# Building against an exposed tryptophan: a minibinder for an SRPBCC family protein

The most distinctive feature of this site is a tryptophan on a surface loop of the target, a broad, flat aromatic side chain with a proline beside it. The target is an SRPBCC family protein, and the binder is a 77-residue helical minibinder. Every structure and binding effect described here was computed, and only experiments could confirm them.

Target sequence: MATTHRDMPCGSGAVSEVLADGWLFGLWVVGSSRIRDVDAGWPAEGAKIHHSFGVWPLLIDDVTECLGWQPDQRIELLARGWPAGEASVVLTIEDRAAGCRVTIVEDAVKGPGTLVPRPLRSAMLHWRNVESLRRLEYLAVGQAARPTVHHRSSHSLDEGPAEREEKS

Starting binder sequence: DDEEEVAEVEAIMDAAGLDPEDRVIFLLQKVLENSLNPGLVDAAYEYVENHDMSPKERKRAYRKADILNGYMELEAQ

Predicted starting complex, target first:
């Protein structure tokens, strides 16, 4: 079992918003790449992310299932990746005076990863999760910093197509 | 060299035959790998704006690029 934590300069809500958007999974979870589909109820219990992992373009498809969700506080995942098997992942968020602390507890629960000796397995999971939490911080901070309302960049396409729609 | 990195990433994506949405993801993953190269974010926007995607794919790709652009703008301060 590996425990990894990171203090982030954003509120727990910003982290929670990233976790709740399964389409961002491939940007912060090291090893996950393409997201092929996200169940409509994500991150409700039982909802799945259909993702691909590996080295581009040699990707293998699998799924990650949410086993429990408490907004702004906790998500529990069963992460799958053939041929590596399954891992239990619990991510928790705790409020801090200057932001939040995010903690990942992860262990391999099925497959060849369970044959790796515990000290080595814990070190490998820790290193991967250090990087995943760093990426998660970037996404949470970047999302919280998004431009607000009035004027988006003139590069936005959202306003162009809508303005061309004809009405009687 | 920022422009050389963008050219190298583009060559990898061409060789891998990635579609536009996958190219956006690949480019943004390179940013997250501590590249901090704004040319990679610019390239991601080029794919979002000027290549064929379904409306849902384009919306998702814009969201990802906007998030990383927001992070990059904060780092530039």
């Amino acid at each position: 079992m590996a425990t990894t934590h990171r203090d982030m300069p954003c509120g727990s809500g910003a982290v929670s918003e990233v976790l709740a958007d399964g389409w961002l999974f491939g940007l912060w979870v090291v090893g996950s790449s393409r997201i092929r589909d996200v169940d409509a109820g994500w991150p409700a219990e039982g909802a799945k992310i259909h993702h691909s992992f590996g080295v581009w373009p040699l990707l293998i498809d699998d799924v990650t299932e949410c086993l429990g969700w408490q907004p702004d506080q906790r998500i529990e995942l069963l992460a799958r990746g053939w041929p590596a098997g399954e891992a239990s992942v619990v991510l928790t968020i705790e409020d801090r005076a200057a932001g939040c602390r995010v903690t990942i507890v992860e262990d391999a629960v099925k497959g060849p990863g369970t044959l790796v000796p515990r000290p080595l397995r814990s070190a490998m999971l820790h290193w991967r999760n250090v990087e995943s939490l760093r990426r998660l911080e970037y996404l949470a901070v970047g999302q919280a910093a998004r431009p607000t309302v009035h004027h988006r960049s003139s590069h936005s396409l959202d306003e162009g197509p809508a303005e061309r729609e004809e009405k009687s | 060299d920022d422009e050389e990195e963008v050219a190298e990433v583009e060559a990898i994506m061409d060789a891998a035959g990635l579609d536009p949405e996958d190219r956006v993801i690949f480019l943004l993953q390179k940013v997250l790998e501590n590249s901090l190269n704004p040319g990679l974010v610019d390239a991601a926007y080029e794919y979002v704006e000027n290549h064929d995607m379904s409306p849902k794919e384009r919306k998702r790709a814009y969201r990802k690029a906007d998030i990383l652009n927001g992070y990059m703008e904060l780092e530039a301060q």

That tryptophan is W56 of the target, and its neighbor is P57. In the starting model, binder residues L18, D22, F26 and Q29 all met W56, while A16 touched P57. Nearby, the target offered a helix with W23, L24 and L27, and a second helix with Y138, L139, G142 and Q143. Charged target residues, including D21, R34, R134 and R135, lay around these greasy patches. The binder covered the site mainly with its second and fourth helices.

Each trial was judged against the incumbent, the best design so far. Substitutions were carried forward only when a trial ranked better.

## Trial 1: E to F at position 33, R to Y at position 63

Here is the call for this pair: predicted binding was down, by a large margin, and the incumbent stayed. Binder E33, on helix 2, had only light contact with the target's R134 and R135, and F33 did little more. On helix 4, R63 had formed a salt bridge with target D21 and a hydrogen bond to Q143. Y63 kept the hydrogen bond and lay against R146, but a neutral tyrosine could not replace the salt bridge. That may have contributed, though the pair leaves the blame unassigned.

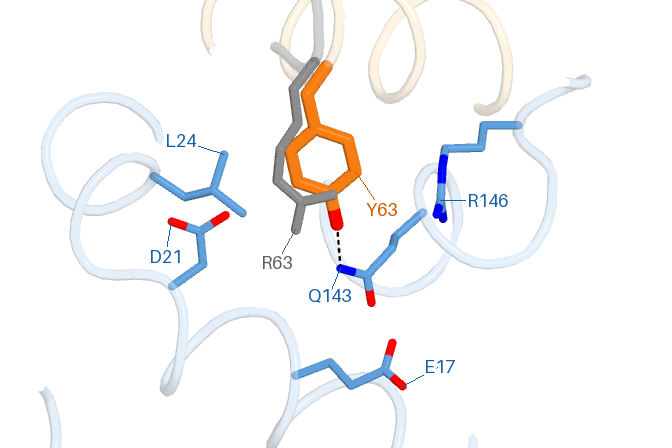
Close-up of R63Y, with target residues E17, D21, L24, Q143 and R146; the old side chain is gray, the new one orange and the target blue. Throughout, dashed lines are the polar contacts of just the one model drawn; the discussion ignores those that don't recur across predictions.

## Trial 2: N to L at position 37, Y to R at position 62

The sequence containing both substitutions was predicted to bind the target about as tightly as before, so the incumbent stayed. Binder N37, in a loop, had no lasting contact with the target, and neither did L37. Y62, on helix 4, had only grazed target H155, and R62 lost even that. With so little contact at stake, a small effect is what one would expect.

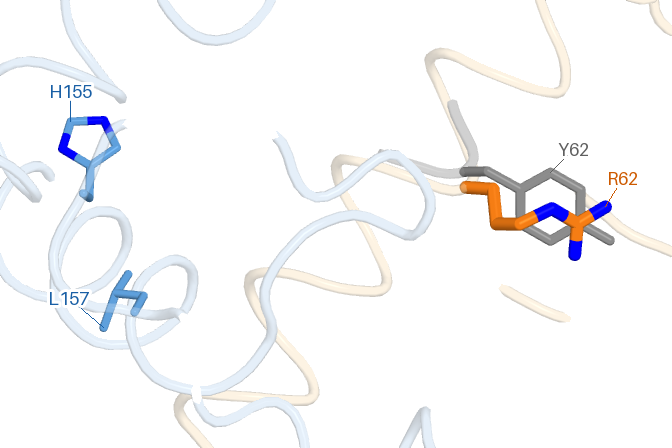
Close-up of Y62R, with target residues H155 and L157.

## Trial 3: E to D at position 49, I to N at position 67

The variant with these two substitutions showed much poorer predicted binding, and the incumbent stayed. Binder E49, on helix 3, made no lasting target contact. I67, on helix 4, sat against the target's L24, L139, G142 and Q143. The variant gave no reliable bound model, so its new contacts cannot be read. A likely factor is that polar asparagine suits the greasy surface of L24 and L139 poorly, but the trial did not separate the two changes.

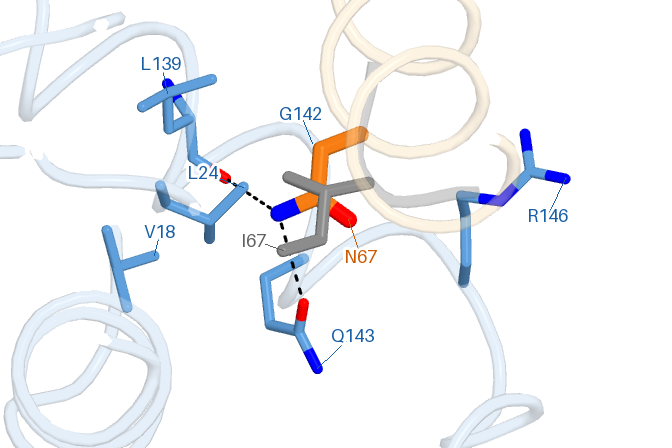
Close-up of I67N, with target residues V18, L24, L139, G142, Q143 and R146.

## Trial 4: A to Y at position 16

This change seemed to help, according to the prediction, and Y16 entered the incumbent. On helix 1, binder A16 had touched only target P57. Y16 covered both P57 and W56. Elsewhere, I25 now met target S33, and Q29 gained a hydrogen bond to it. The simplest inference is that a large aromatic side chain covered more of the tryptophan and proline than a methyl group could.

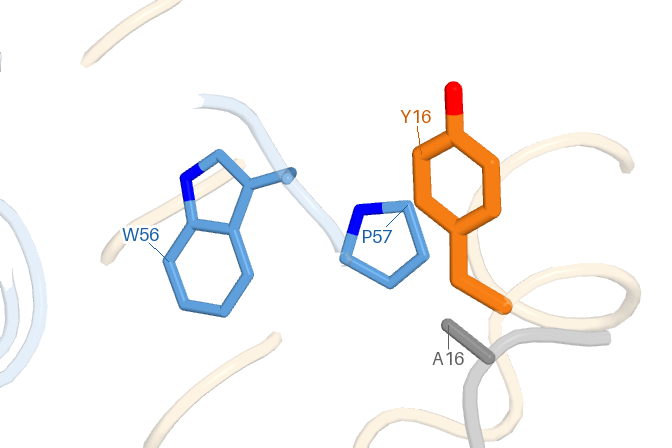
Close-up of A16Y, with target residues W56 and P57.

## Trial 5: R to H at position 63

Here is the call for this single substitution: predicted binding was about flat, and the incumbent kept R63. The arginine's salt bridge with target D21 and its hydrogen bond to Q143 both disappeared, leaving H63 in slight contact with D21, L24 and Q143. The contacts alone do not explain why this cost so little. The result does suggest that losing the salt bridge was not enough to account for the large drop in Trial 1.

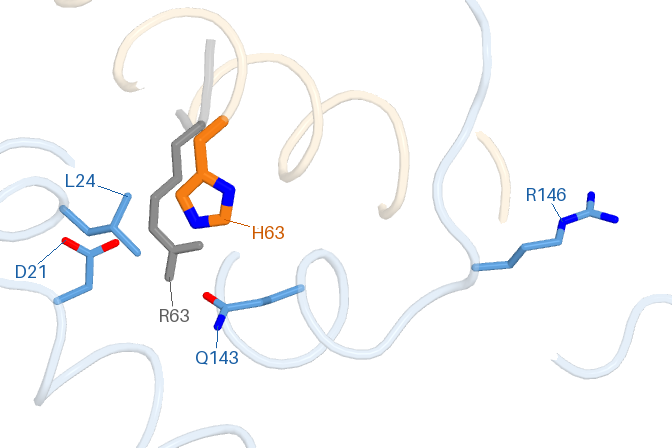
Close-up of R63H, with target residues D21, L24, Q143 and R146.

## Trial 6: L to I at position 32, E to Q at position 33

The sequence containing this pair was predicted to bind the target more loosely, and the incumbent stayed. Both residues lie on binder helix 2. L32 had touched the target's L27, R135 and Y138; I32 gave up L27 and took up L139. The backbone hydrogen bonds from both positions to R134 survived. Q33 lost the salt bridge that E33 had made with R135, as a neutral side chain must. That loss may have mattered, but so may the reshaped contact at position 32.

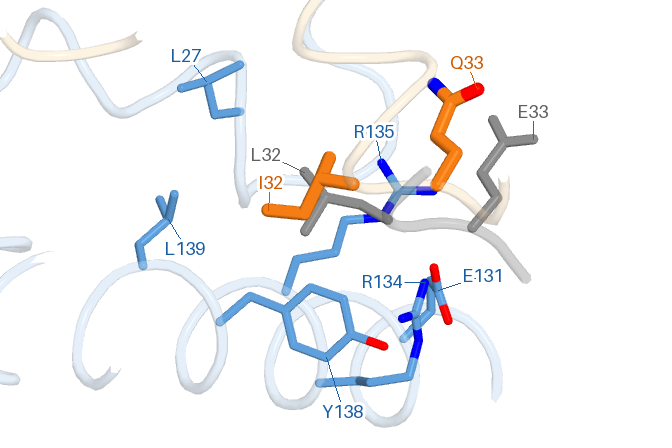
Close-up of L32I and E33Q, with target residues L27, E131, R134, R135, Y138 and L139.

## Trial 7: K to Q at position 64, E to I at position 73

The variant with these helix 4 substitutions showed far poorer predicted binding, and the incumbent stayed. Binder K64 had rested against target L27, whereas E73 had no lasting target contact. No trustworthy bound model emerged, so the contacts do not explain the size of the drop or show which substitution caused it.

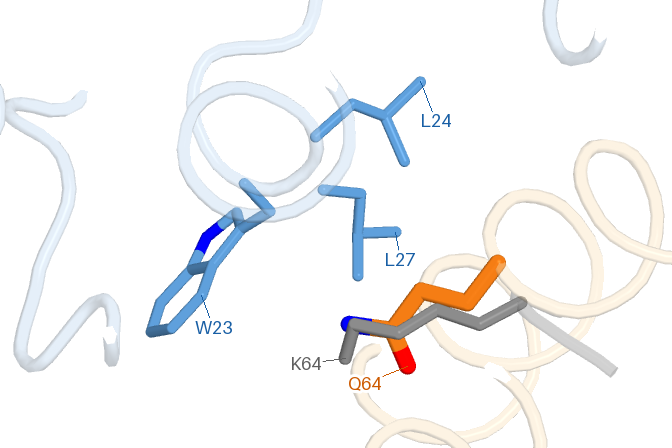
Close-up of K64Q, with target residues W23, L24 and L27.

## Trial 8: L to Q at position 18, E to A at position 49

This pair seemed to hurt, and badly, by prediction; the incumbent stayed. Binder L18, in the loop before helix 2, had lain against target W56, and Q18 made no lasting contact. D22 and I25 also lost W56, though D22 now lay against R34. Position 49 touched nothing before or after. Exchanging a greasy side chain for a polar one beside an aromatic ring is a plausible cause.

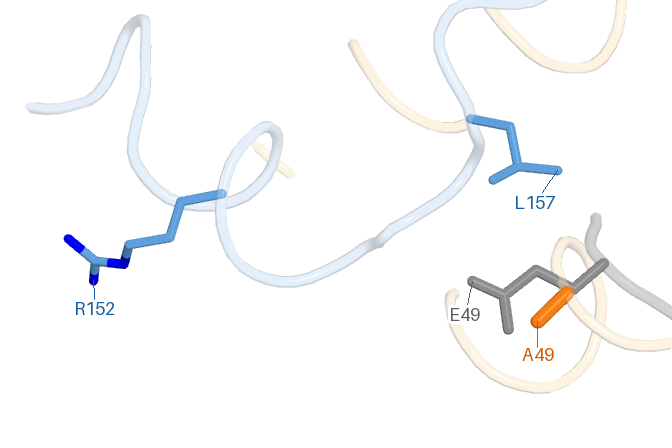
Close-up of E49A, with target residues R152 and L157.

## Trial 9: L to E at position 18, E to Q at position 33

Here is the call for this pair: predicted binding was down, again by a large margin, and the incumbent stayed. E18 lost the leucine's contact with target W56, and binder residues Y16, D22 and I25 lost contacts around W56 and P57. Q33 no longer had the salt bridge with R135. A charged side chain is a poor substitute for leucine against tryptophan, but position 33 may have contributed.

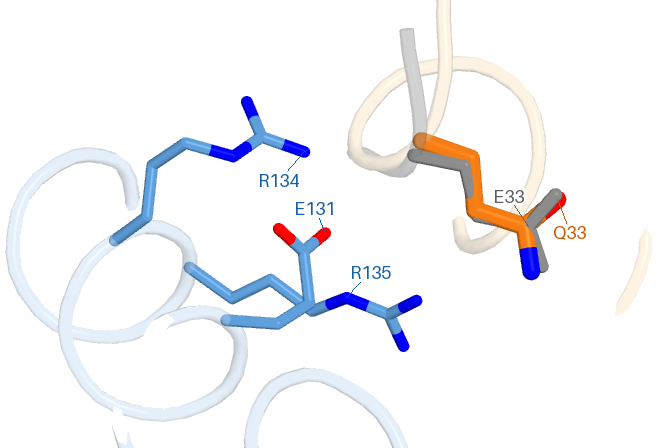
Close-up of E33Q, with target residues E131, R134 and R135.

## Trial 10: L to G at position 18, E to D at position 33

The sequence containing this pair was predicted to bind the target much more loosely, so the incumbent stayed. G18, with no side chain to offer, scarcely met target W56. D33 kept a salt bridge with R135 but lost the backbone hydrogen bond to R134 and sat near the like-charged E131. The whole binder also shifted on the target. The missing leucine side chain probably mattered, though its share cannot be isolated.

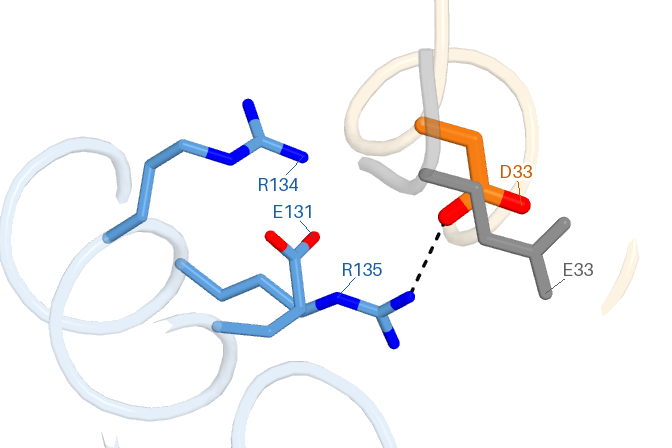
Close-up of E33D, with target residues E131, R134 and R135.

## Trial 11: L to I at position 18, E to M at position 49

The variant with this pair showed far poorer predicted binding, and the incumbent stayed. Isoleucine is as greasy as leucine and similar in size, so loss of hydrophobic character cannot be the reason. The shape of the side chain might matter against W56, but the model was too uncertain to show it, and M49 changed at the same time.

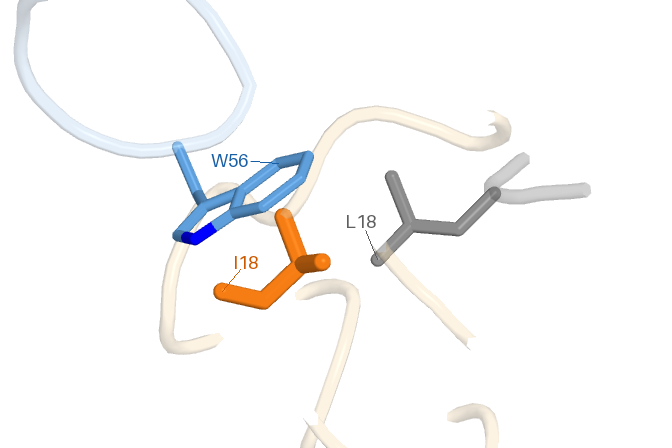
Close-up of L18I beside target residue W56, with the variant laid onto the earlier design's pose.

## Trial 12: D to I at position 22, Q to T at position 29

This helix 2 pair seemed to hurt severely, by prediction, and the incumbent stayed. Binder D22 had formed a salt bridge with target R34 and touched W56; I22 only brushed R34. Q29 had hydrogen-bonded to the backbone of G26 and S32, and to S33 and W56. T29 made none of these bonds. Losing a charge and a longer polar side chain together plausibly explains the fall, without dividing it between them.

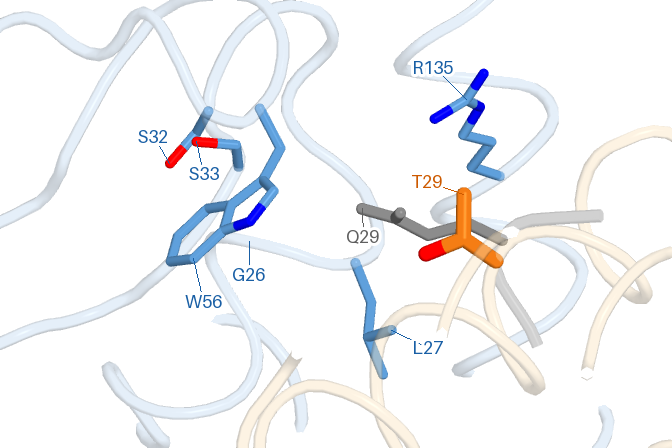
Close-up of Q29T, with target residues G26, L27, S32, S33, W56 and R135.

## Trial 13: R to A at position 60, E to H at position 73

Here is the call for this helix 4 pair: predicted binding was down, and the incumbent stayed. A60 still touched target W23, as R60 had, and position 73 remained without lasting contact. The binder's placement shifted, however, and Q29 lost its hydrogen bond to S33. Alanine offers W23 less surface than arginine, which may be part of the reason.

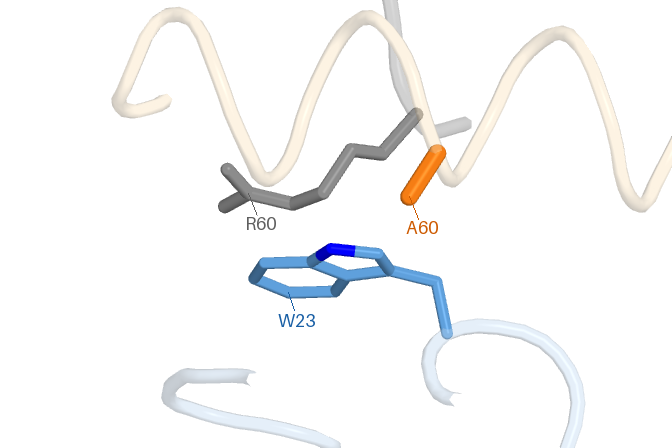
Close-up of R60A, with target residue W23.

## Trial 14: I to L at position 25, G to A at position 70

The sequence containing this pair was predicted to bind the target more tightly, and both substitutions joined the incumbent. On helix 2, L25 exchanged the isoleucine's contacts with target S33 and W56 for one with L27. On helix 4, G70 had hardly met G142, while A70 lay against G142 and R146. The gain came despite losing Q29's hydrogen bond to S33 and E33's salt bridge with R135. Alanine's added methyl group may have helped, but the credit is shared.

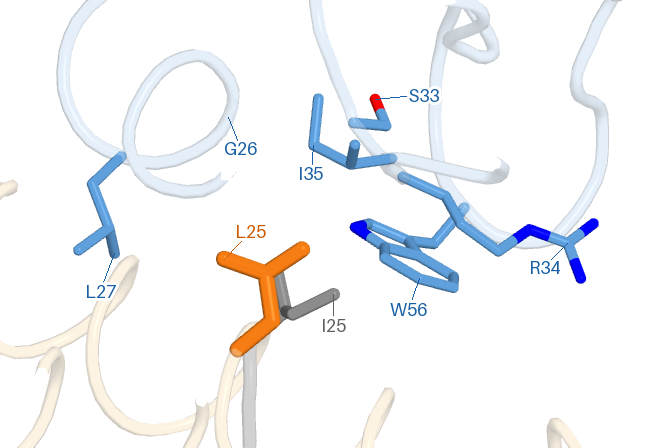
Close-up of I25L, with target residues G26, L27, S33, R34, I35 and W56.

## Trial 15: E to F at position 21, S to G at position 35

The variant with this pair showed better predicted binding, and it became the incumbent. Binder E21, on helix 2, had merely brushed target W23; F21 settled against it. Position 35, in a loop, had no lasting target contact either way. E33 also regained its salt bridge with R135. An aromatic side chain is a natural partner for tryptophan, so F21 is the likelier contributor, although G35 was not tested alone.

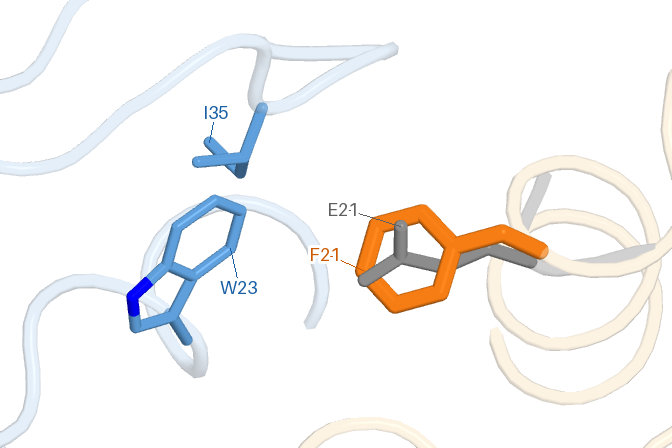
Close-up of E21F, with target residues W23 and I35.

## Trial 16: L to A at position 18, A to E at position 70

This pair seemed to hurt greatly, by prediction, and the incumbent stayed. L18 had covered target W56, and A70 had touched G142. The variant's bound model was unreliable, so the new contacts are unknown. Alanine's smaller side chain probably covered W56 less well, but the larger, charged residue at position 70 could also have done harm.

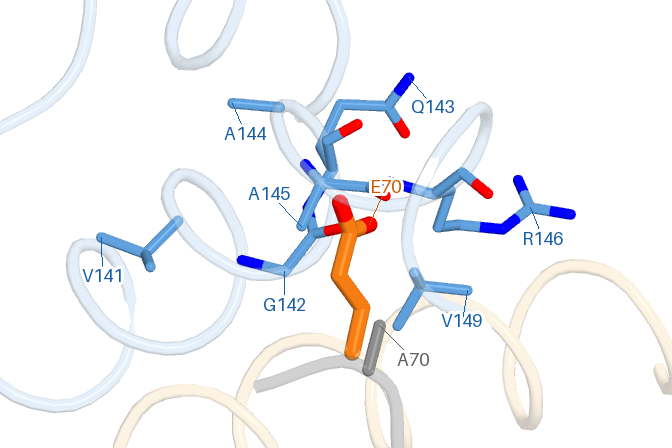
Close-up of A70E, with target residues V141, G142, Q143, A144, A145, R146 and V149, and the variant laid onto the earlier design's pose.

## Trial 17: F to M at position 21, R to F at position 60

Here is the call for this pair: predicted binding was down, by a large margin, and the incumbent stayed. M21 lost the contact that F21 had made with target W23, while F60 still touched that tryptophan. D22 also lost its contact with R34. One inference is that an aromatic residue at position 60 could not make up for losing one at position 21.

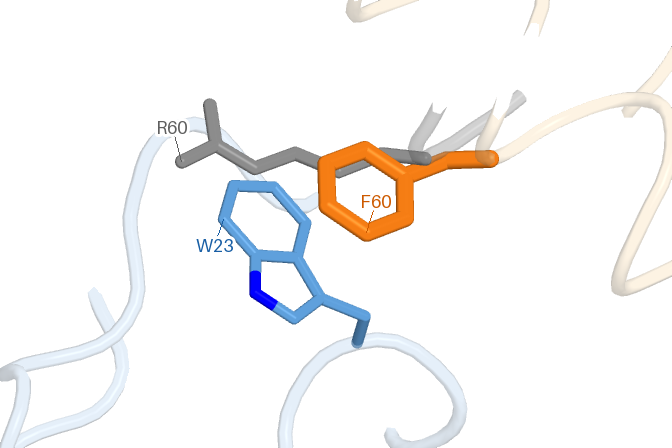
Close-up of R60F, with target residue W23.

## The overall best design

The best design was the one from Trial 15, carrying A16Y, I25L, G70A, E21F and S35G. It was predicted to bind far better than the starting design, with a confidently modelled interface.

Final binder sequence: DDEEEVAEVEAIMDAYGLDPFDRVLFLLQKVLENGLNPGLVDAAYEYVENHDMSPKERKRAYRKADILNAYMELEAQ

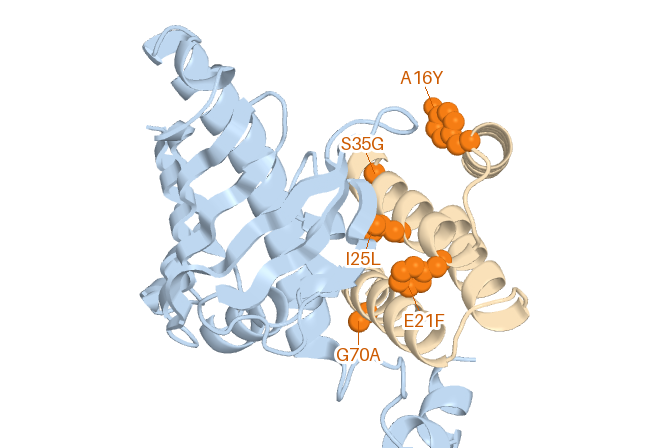
The whole final complex, with the target pale blue, the binder pale orange and the side chains that differ from the start shown as orange spheres.

## What this target wants from a binder

The predictions favor broad, greasy cover over the target's two exposed tryptophans. Near W56 and P57, tyrosine at binder position 16 has the clearest support, because it was tested alone. Leucine at position 18 comes next: glutamine, glutamate, glycine, isoleucine and alanine all fared much worse, though always alongside another substitution. For W23, phenylalanine at position 21 looks favorable, with the same caution about paired changes.

Around this greasy center, the predictions favor keeping D22 to pair with target R34 and Q29 to hydrogen-bond with the neighboring loop and helix. Those two were replaced only together. On helix 4, a greasy residue at position 67 suits L24 and L139, and a small one at position 70 fits beside G142. Position 63 tolerated histidine, so its salt bridge with D21 looks useful at most, not essential.

What to avoid, on this evidence, is polar, charged or undersized side chains against W56, and polar ones facing L24 and L139. E33 is best left alone, since every trial that changed it fared worse, but none changed it by itself.